Researcher: The target is a bacterial two-component response regulator, with this sequence: MTQALKILLIDDEIDFVETTGKRLLRRGYLAKTALTCAEGLEIINSGWPDVVVLDVMLPDRDGMDCLREIKEKWPTLPVILLTGHASMETGLHGLEAGASDYCLKPIDLETLVEKIAIAHRERQVTGA

The starting design is a 92-residue minibinder: MSAAEQAAELLRLRLAAQKPPGFEVEEGEVLSVPRESAGRLDAIVERGEGEAVVRILRKRRDGTFVVEAELRPKRGPREPLLRARYRARRLQ

In silico complex, binder last:
Amino acid sequence: MTQALKILLIDDEIDFVETTGKRLLRRGYLAKTALTCAEGLEIINSGWPDVVVLDVMLPDRDGMDCLREIKEKWPTLPVILLTGHASMETGLHGLEAGASDYCLKPIDLETLVEKIAIAHRERQVTGA
Amino acid sequence: MSAAEQAAELLRLRLAAQKPPGFEVEEGEVLSVPRESAGRLDAIVERGEGEAVVRILRKRRDGTFVVEAELRPKRGPREPLLRARYRARRLQ
Repeated sequence: MTQALKILLIDDEIDFVETTGKRLLRRGYLAKTALTCAEGLEIINSGWPDVVVLDVMLPDRDGMDCLREIKEKWPTLPVILLTGHASMETGLHGLEAGASDYCLKPIDLETLVEKIAIAHRERQVTGA
Repeated sequence: MSAAEQAAELLRLRLAAQKPPGFEVEEGEVLSVPRESAGRLDAIVERGEGEAVVRILRKRRDGTFVVEAELRPKRGPREPLLRARYRARRLQ
């Protein structure tokens, strides 16, 4: 039996994380949410998530700095960045810092689920 | 070539011209044309108007990129005219 993927949403937009978390649960995922980078790092440190979805704009610190810390401490943990403002330049910076994908909000759930699945699958391939 | 395919080519050219320059962007695949925009595409293509907005950028293992982008009007409603997907590679 395939285990459900454990998704951590790090984003300070309460309505977004609550709505998206419920929709992920309906699709057979497990979801936890964090409204700050610090809260997210505690959940990651517990070993819980399979994939992180990280907003660039966080209240406690720059989401790019949060991404860098995550990839430094847990280099194989996939991180998908979400942003309210996207360009080729800013996307390159996120990918250079180790993000699996760089995506503009709003993103529909089916697109997000697809990116989560790809990021998880690629972790397993490179981990071998 | 359909109006949607022509609009996707316009979008491709605008992506290739973005600052910093540095990507070769291959021919794309149309993902969608919203119903509200379908009647506007011929005029937009004829005038060469619109701006490119990157929606998703993903690095592949071979060093190339997948870019999902939208062609959007510069003025008026900001709804996308077309969405498309491209393969891109960084120029050295």

Where does it sit on the target?

Modeller: The binder's third strand pairs with the target strand running from Asp101 to Leu104. On one side, the target offers a hydrophobic helical patch of Met88, Gly91, Leu92 and Leu95. On the other, a helix presents Lys115, Ile118 and Glu122. All structures and outcomes here are computed rather than measured, reflecting how a structure prediction model rates each variant's interface.

Researcher: What does R55I do, in that third strand?

Modeller: Predicted binding is reduced. Binder Arg55 pairs its backbone with target Leu104, rests against that residue and hydrogen-bonds to the backbone of target Pro106. The isoleucine design cannot be placed reliably, so its contacts are unknown. The start remains the running best.

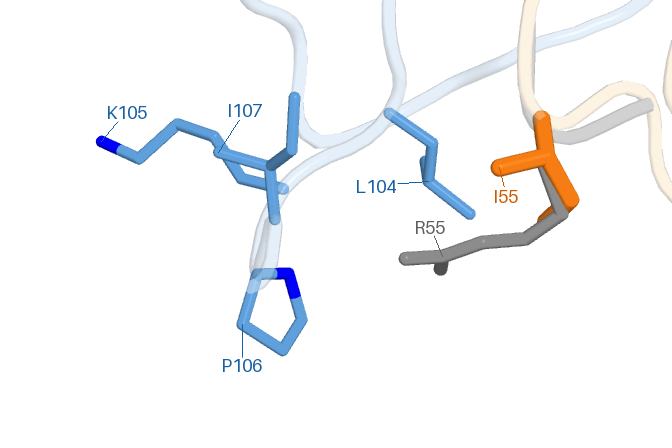
R55I near target Leu104 and Pro106, with the old side chain gray, the new one orange and target residues blue. Dashes in these pictures mark polar contacts in a single prediction; the description keeps to bonds found in a majority of the models.

Researcher: And F23K, in the first strand?

Modeller: It scores below the start. Binder Phe23 lies against target Leu92, and a charged lysine may suit that hydrophobic neighbour poorly. That is only an inference, because this design has no dependable pose.

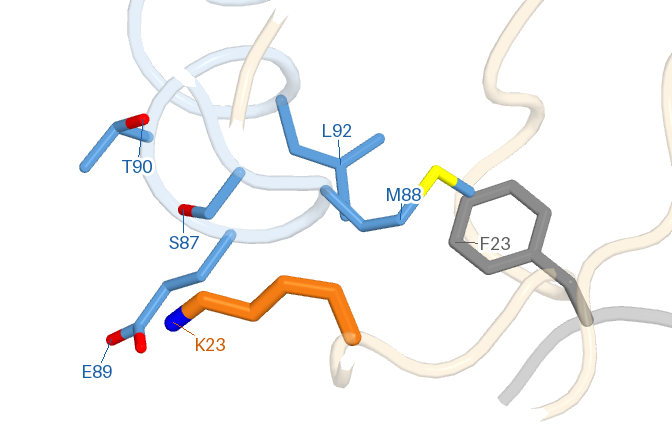
F23K laid onto the earlier design's pose, near target Met88, Glu89 and Leu92.

Researcher: How does I56S fare, back in the third strand?

Modeller: It gives a large predicted gain and becomes the running best. Binder Ile56 touches target Cys103 and Lys115. Serine keeps the Cys103 contact and hydrogen-bonds to Lys115, so a small hydroxyl group probably suits the charged amine better than a bulky hydrocarbon does. The gain comes even though binder Arg58 loses its salt bridge to target Asp101.

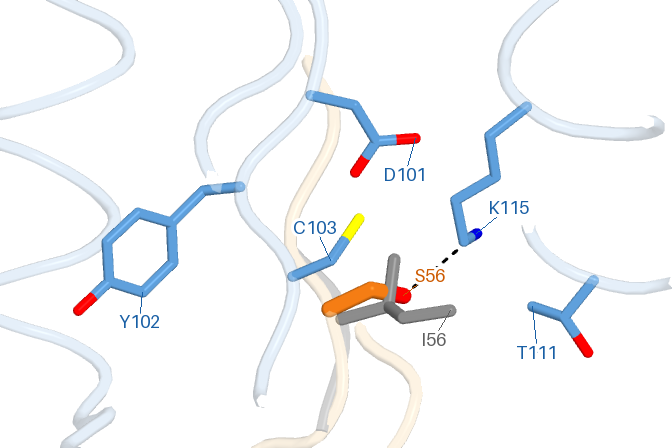
I56S with target Asp101, Cys103 and Lys115.

Researcher: With Ser56 carried forward, what does R55I do?

Modeller: It comes out far behind in the prediction. In the running best, binder Arg55 still holds target Leu104 and the Pro106 backbone, and isoleucine again leaves the binder's placement uncertain.

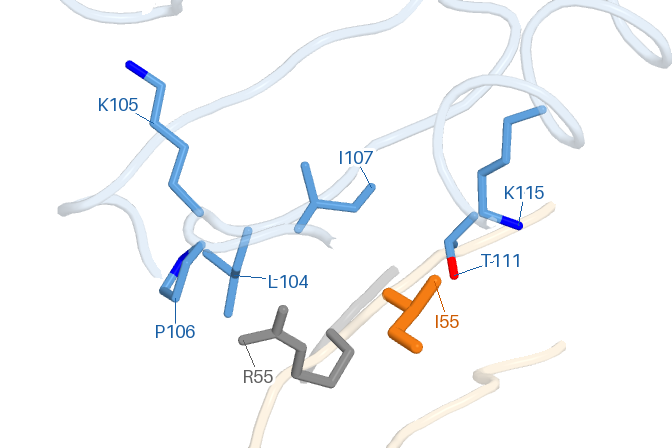
R55I with target Leu104, Pro106 and Lys115.

Researcher: What about L57V, further along the strand?

Modeller: Predicted binding is essentially unchanged, so leucine stays. Valine keeps the backbone bond to target Tyr102 and the contacts with Gly91 and Leu95, but no longer reaches Leu92. Binder Lys19 also comes against target Met88. A shorter hydrophobic side chain seems adequate here.

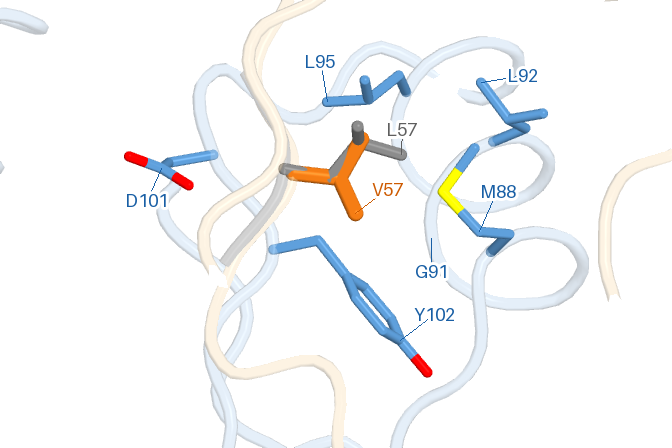
L57V with target Gly91, Leu92, Leu95 and Tyr102.

Researcher: And R58I next to it?

Modeller: That is predicted to be neutral and is not kept. Binder Arg58 touches target Asp101 and Ile118 and forms a salt bridge with Glu122. Isoleucine retains only the Asp101 contact, while binder Lys19 again meets target Met88. The salt bridge appears dispensable in this design.

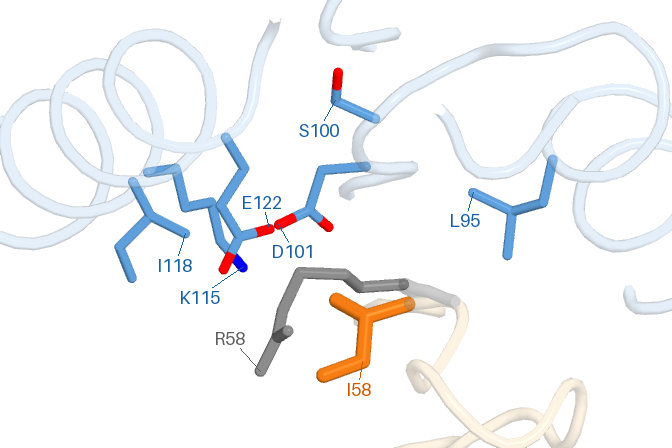
R58I with target Asp101, Ile118 and Glu122.

Researcher: How does R55L compare with the running best?

Modeller: It is a large predicted loss. Leucine's side chain cannot hydrogen-bond to the target Pro106 backbone as arginine's can, which may matter, but no trustworthy pose is available to confirm that.

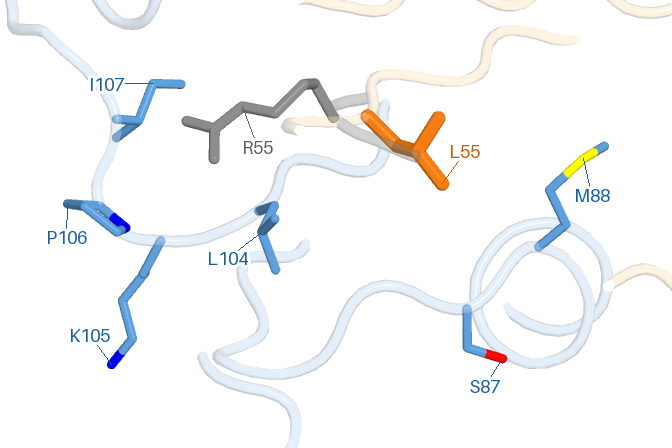
R55L with target Met88, Leu104 and Pro106.

Researcher: What happens with K19F, in the loop after the binder's first helix?

Modeller: Predicted binding is greatly improved, making this the running best. Binder Lys19 only grazes target Met88 and Glu89, whereas phenylalanine settles against Met88. Aromatic rings pair well with methionine's flexible, sulfur-containing side chain, a plausible source of the gain. Nearby, binder Leu57 also reaches Met88, while binder Val54 loses its packing with target Ala86, Ser87 and Met88.

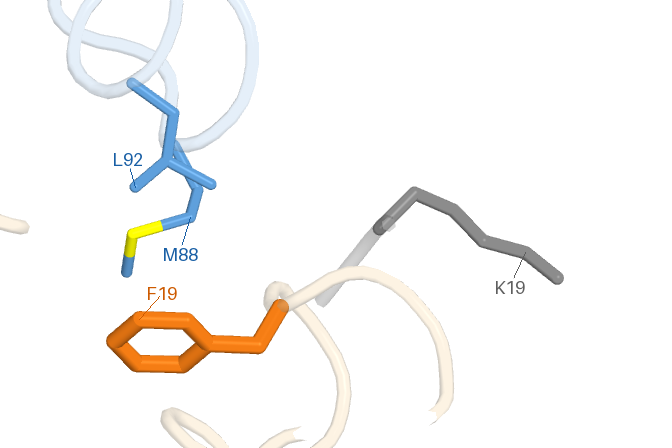
K19F near target Met88 and Leu92, with the old binder laid onto the new pose.

Researcher: From the design with Phe19 and Ser56, what does S56D do?

Modeller: It scores below the running best. Aspartate turns serine's hydrogen bond to target Lys115 into a salt bridge, but gives up the Cys103 contact and puts a negative charge near target Asp101. Binder Arg58 also loses contact with target Ile118. Repulsion and lost packing may together outweigh the new bridge.

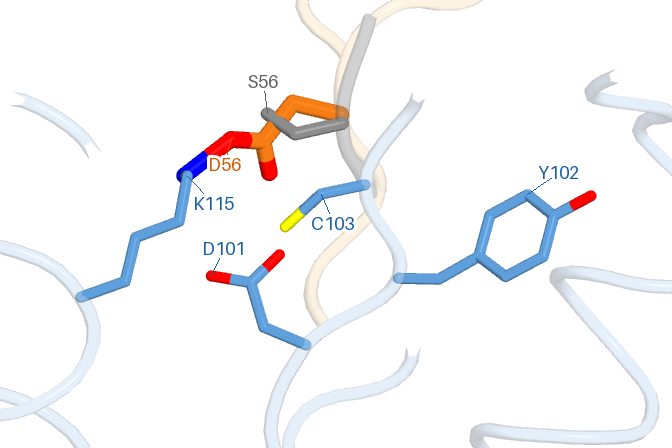
S56D with target Asp101, Cys103 and Lys115.

Researcher: And F65Y, in the fourth strand?

Modeller: The prediction is about level, and phenylalanine stays. Either ring lies against target Leu92 and Leu95, and the added hydroxyl finds no new partner on the target.

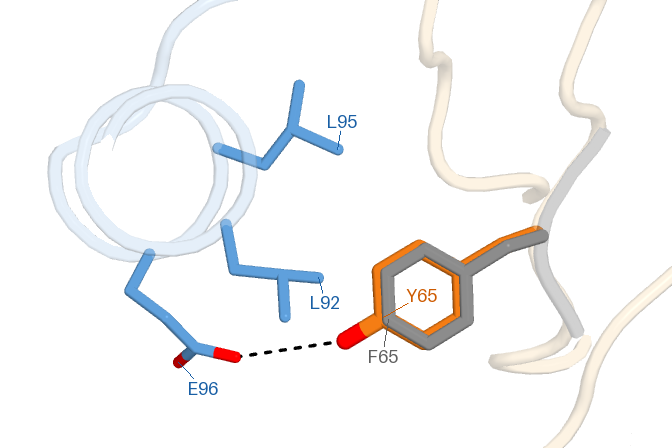
F65Y with target Leu92, Leu95 and Glu96.

Researcher: What does L57Q do?

Modeller: It is predicted to be strongly deleterious. Binder Leu57 now contacts target Met88, Gly91, Leu92, Leu95 and Tyr102. Glutamine keeps the backbone bond to Tyr102, but its packing shrinks to Met88 and Gly91. Since the smaller valine is tolerated in an earlier design, the likely problem is a polar amide in a hydrophobic patch.

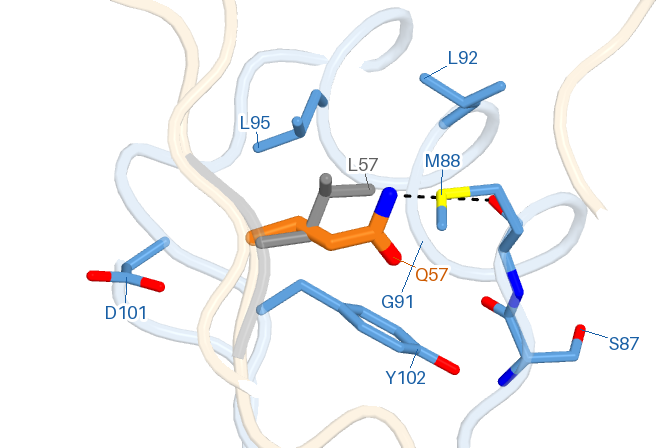
L57Q with target Met88, Gly91, Leu92, Leu95 and Tyr102.

Researcher: How about R55V?

Modeller: Predicted binding stays about the same, and arginine is retained. Valine preserves the backbone pairing with target Leu104, though it loses arginine's packing there and its additional hydrogen bonds to the Leu104 and Pro106 backbones. Strand pairing alone seems sufficient at this position in this design.

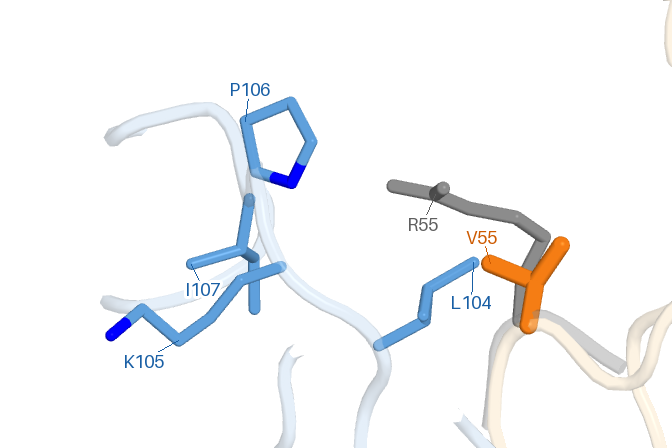
R55V with target Leu104, Lys105 and Pro106.

Researcher: And R61K, in the loop after the third strand?

Modeller: It scores level with the running best and is not carried forward. Binder Arg61 touches target Val125, while lysine touches Glu122 instead. The change preserves the charge and appears merely to trade one peripheral contact for another.

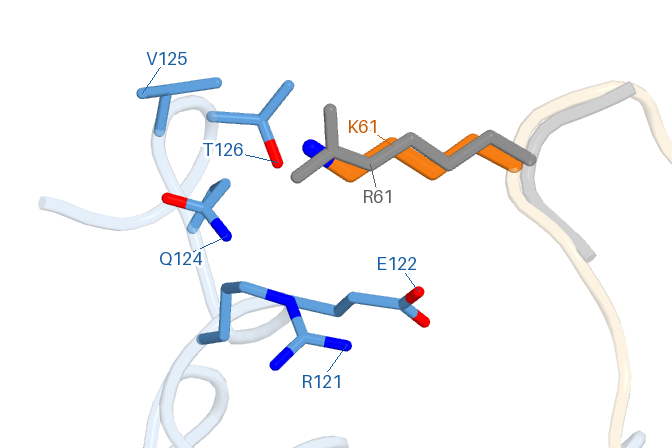
R61K with target Glu122 and Val125.

Researcher: What does R55L do in the present running best?

Modeller: Here it is predicted to be neutral, so arginine stays. Like valine, leucine keeps only the backbone pairing with target Leu104. The same change is a large predicted loss without K19F, the only difference between the two designs. This suggests that Phe19 anchors the binder well enough to make arginine's extra contacts optional.

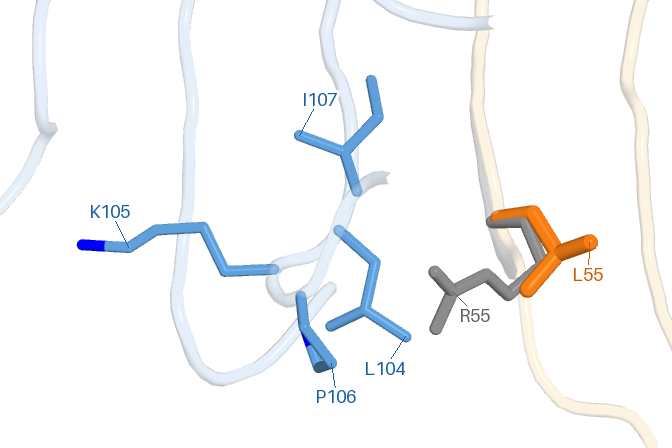
R55L with target Leu104, Pro106 and Ile107.

Researcher: What about its strand neighbour, with V54L?

Modeller: That comes out ahead in the prediction and becomes the running best. Binder Val54 only brushes target Ala86, Met88 and Leu104. Leucine sits against Ala86, Met88 and Tyr102, so its extra reach probably fills space that valine leaves open. Binder Arg61 loses its contact with target Val125.

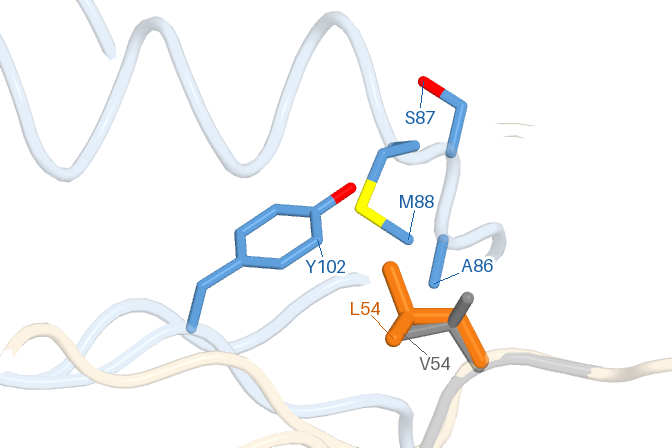
V54L with target Ala86, Met88 and Tyr102.

Researcher: With Leu54 carried forward, how does R58P fare?

Modeller: Predicted binding is sharply reduced. Proline touches target Asp101 but loses Ile118 and the Glu122 salt bridge. Elsewhere, binder Leu57 gains a backbone hydrogen bond to Asp101, and binder Lys59 meets target Leu95. Isoleucine sheds the same contacts without predicted cost in an earlier design, so the likelier cause is proline's backbone, which is constrained, lacks an amide hydrogen and fits strands poorly.

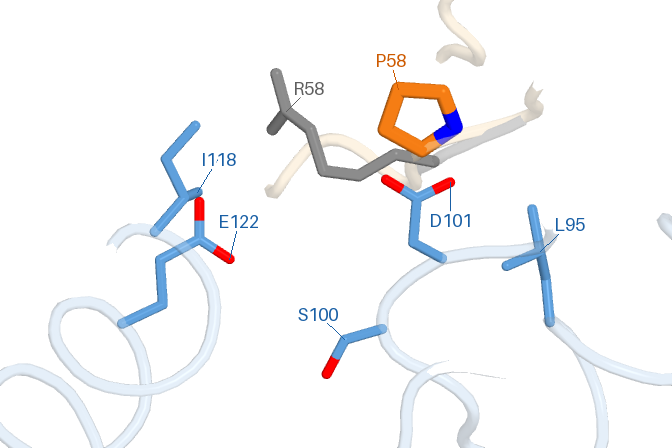
R58P with target Asp101, Ile118 and Glu122.

Researcher: And L54F?

Modeller: It brings a predicted loss, so leucine stays. Phenylalanine keeps the contacts with target Ala86, Met88 and Tyr102 and adds Ser87, but binder Gln18 loses touch with Met88. The ring may crowd this corner, although the contacts alone do not settle the cause.

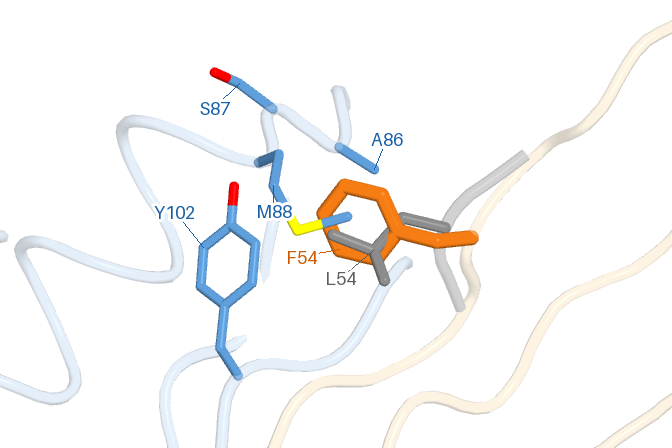
L54F with target Ala86, Ser87, Met88 and Tyr102.

Researcher: Which design is best overall?

Modeller: K19F+V54L+I56S, which scores far above the start and has a confidently predicted interface. Its sequence is: MSAAEQAAELLRLRLAAQFPPGFEVEEGEVLSVPRESAGRLDAIVERGEGEAVLRSLRKRRDGTFVVEAELRPKRGPREPLLRARYRARRLQ

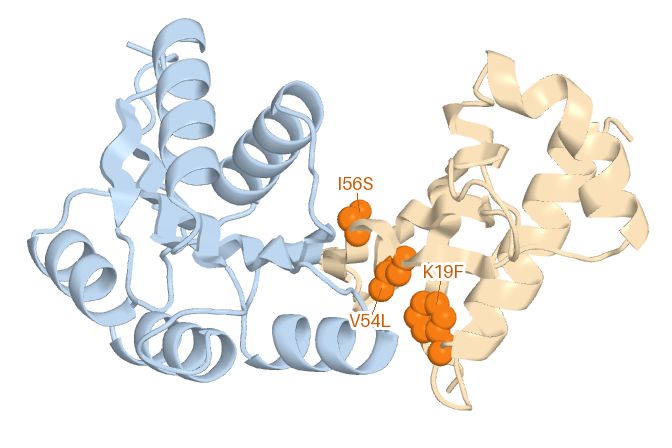
The final complex, with the target pale blue, the binder pale orange and side chains that differ from the start as orange spheres.

Researcher: What does this target want from a binder?

Modeller: The predictions favor a strand whose backbone pairs with target Leu104 and Tyr102 through binder positions 55 and 57, with hydrophobic side chains covering the adjacent helix. Around target Met88, they favor an aromatic ring at binder position 19 and leucine, rather than valine or phenylalanine, at 54. Target Leu92 and Leu95 are covered by an aliphatic side chain at 57 and an aromatic one at 65. Facing target Lys115, the preference at 56 is for small, uncharged, hydrogen-bonding serine.

They disfavor isoleucine or aspartate at 56, glutamine at 57, proline at 58 and, at least in the starting design, lysine at 23. Arginine is the safest choice at 55, with valine and leucine tolerated there in designs that carry Phe19.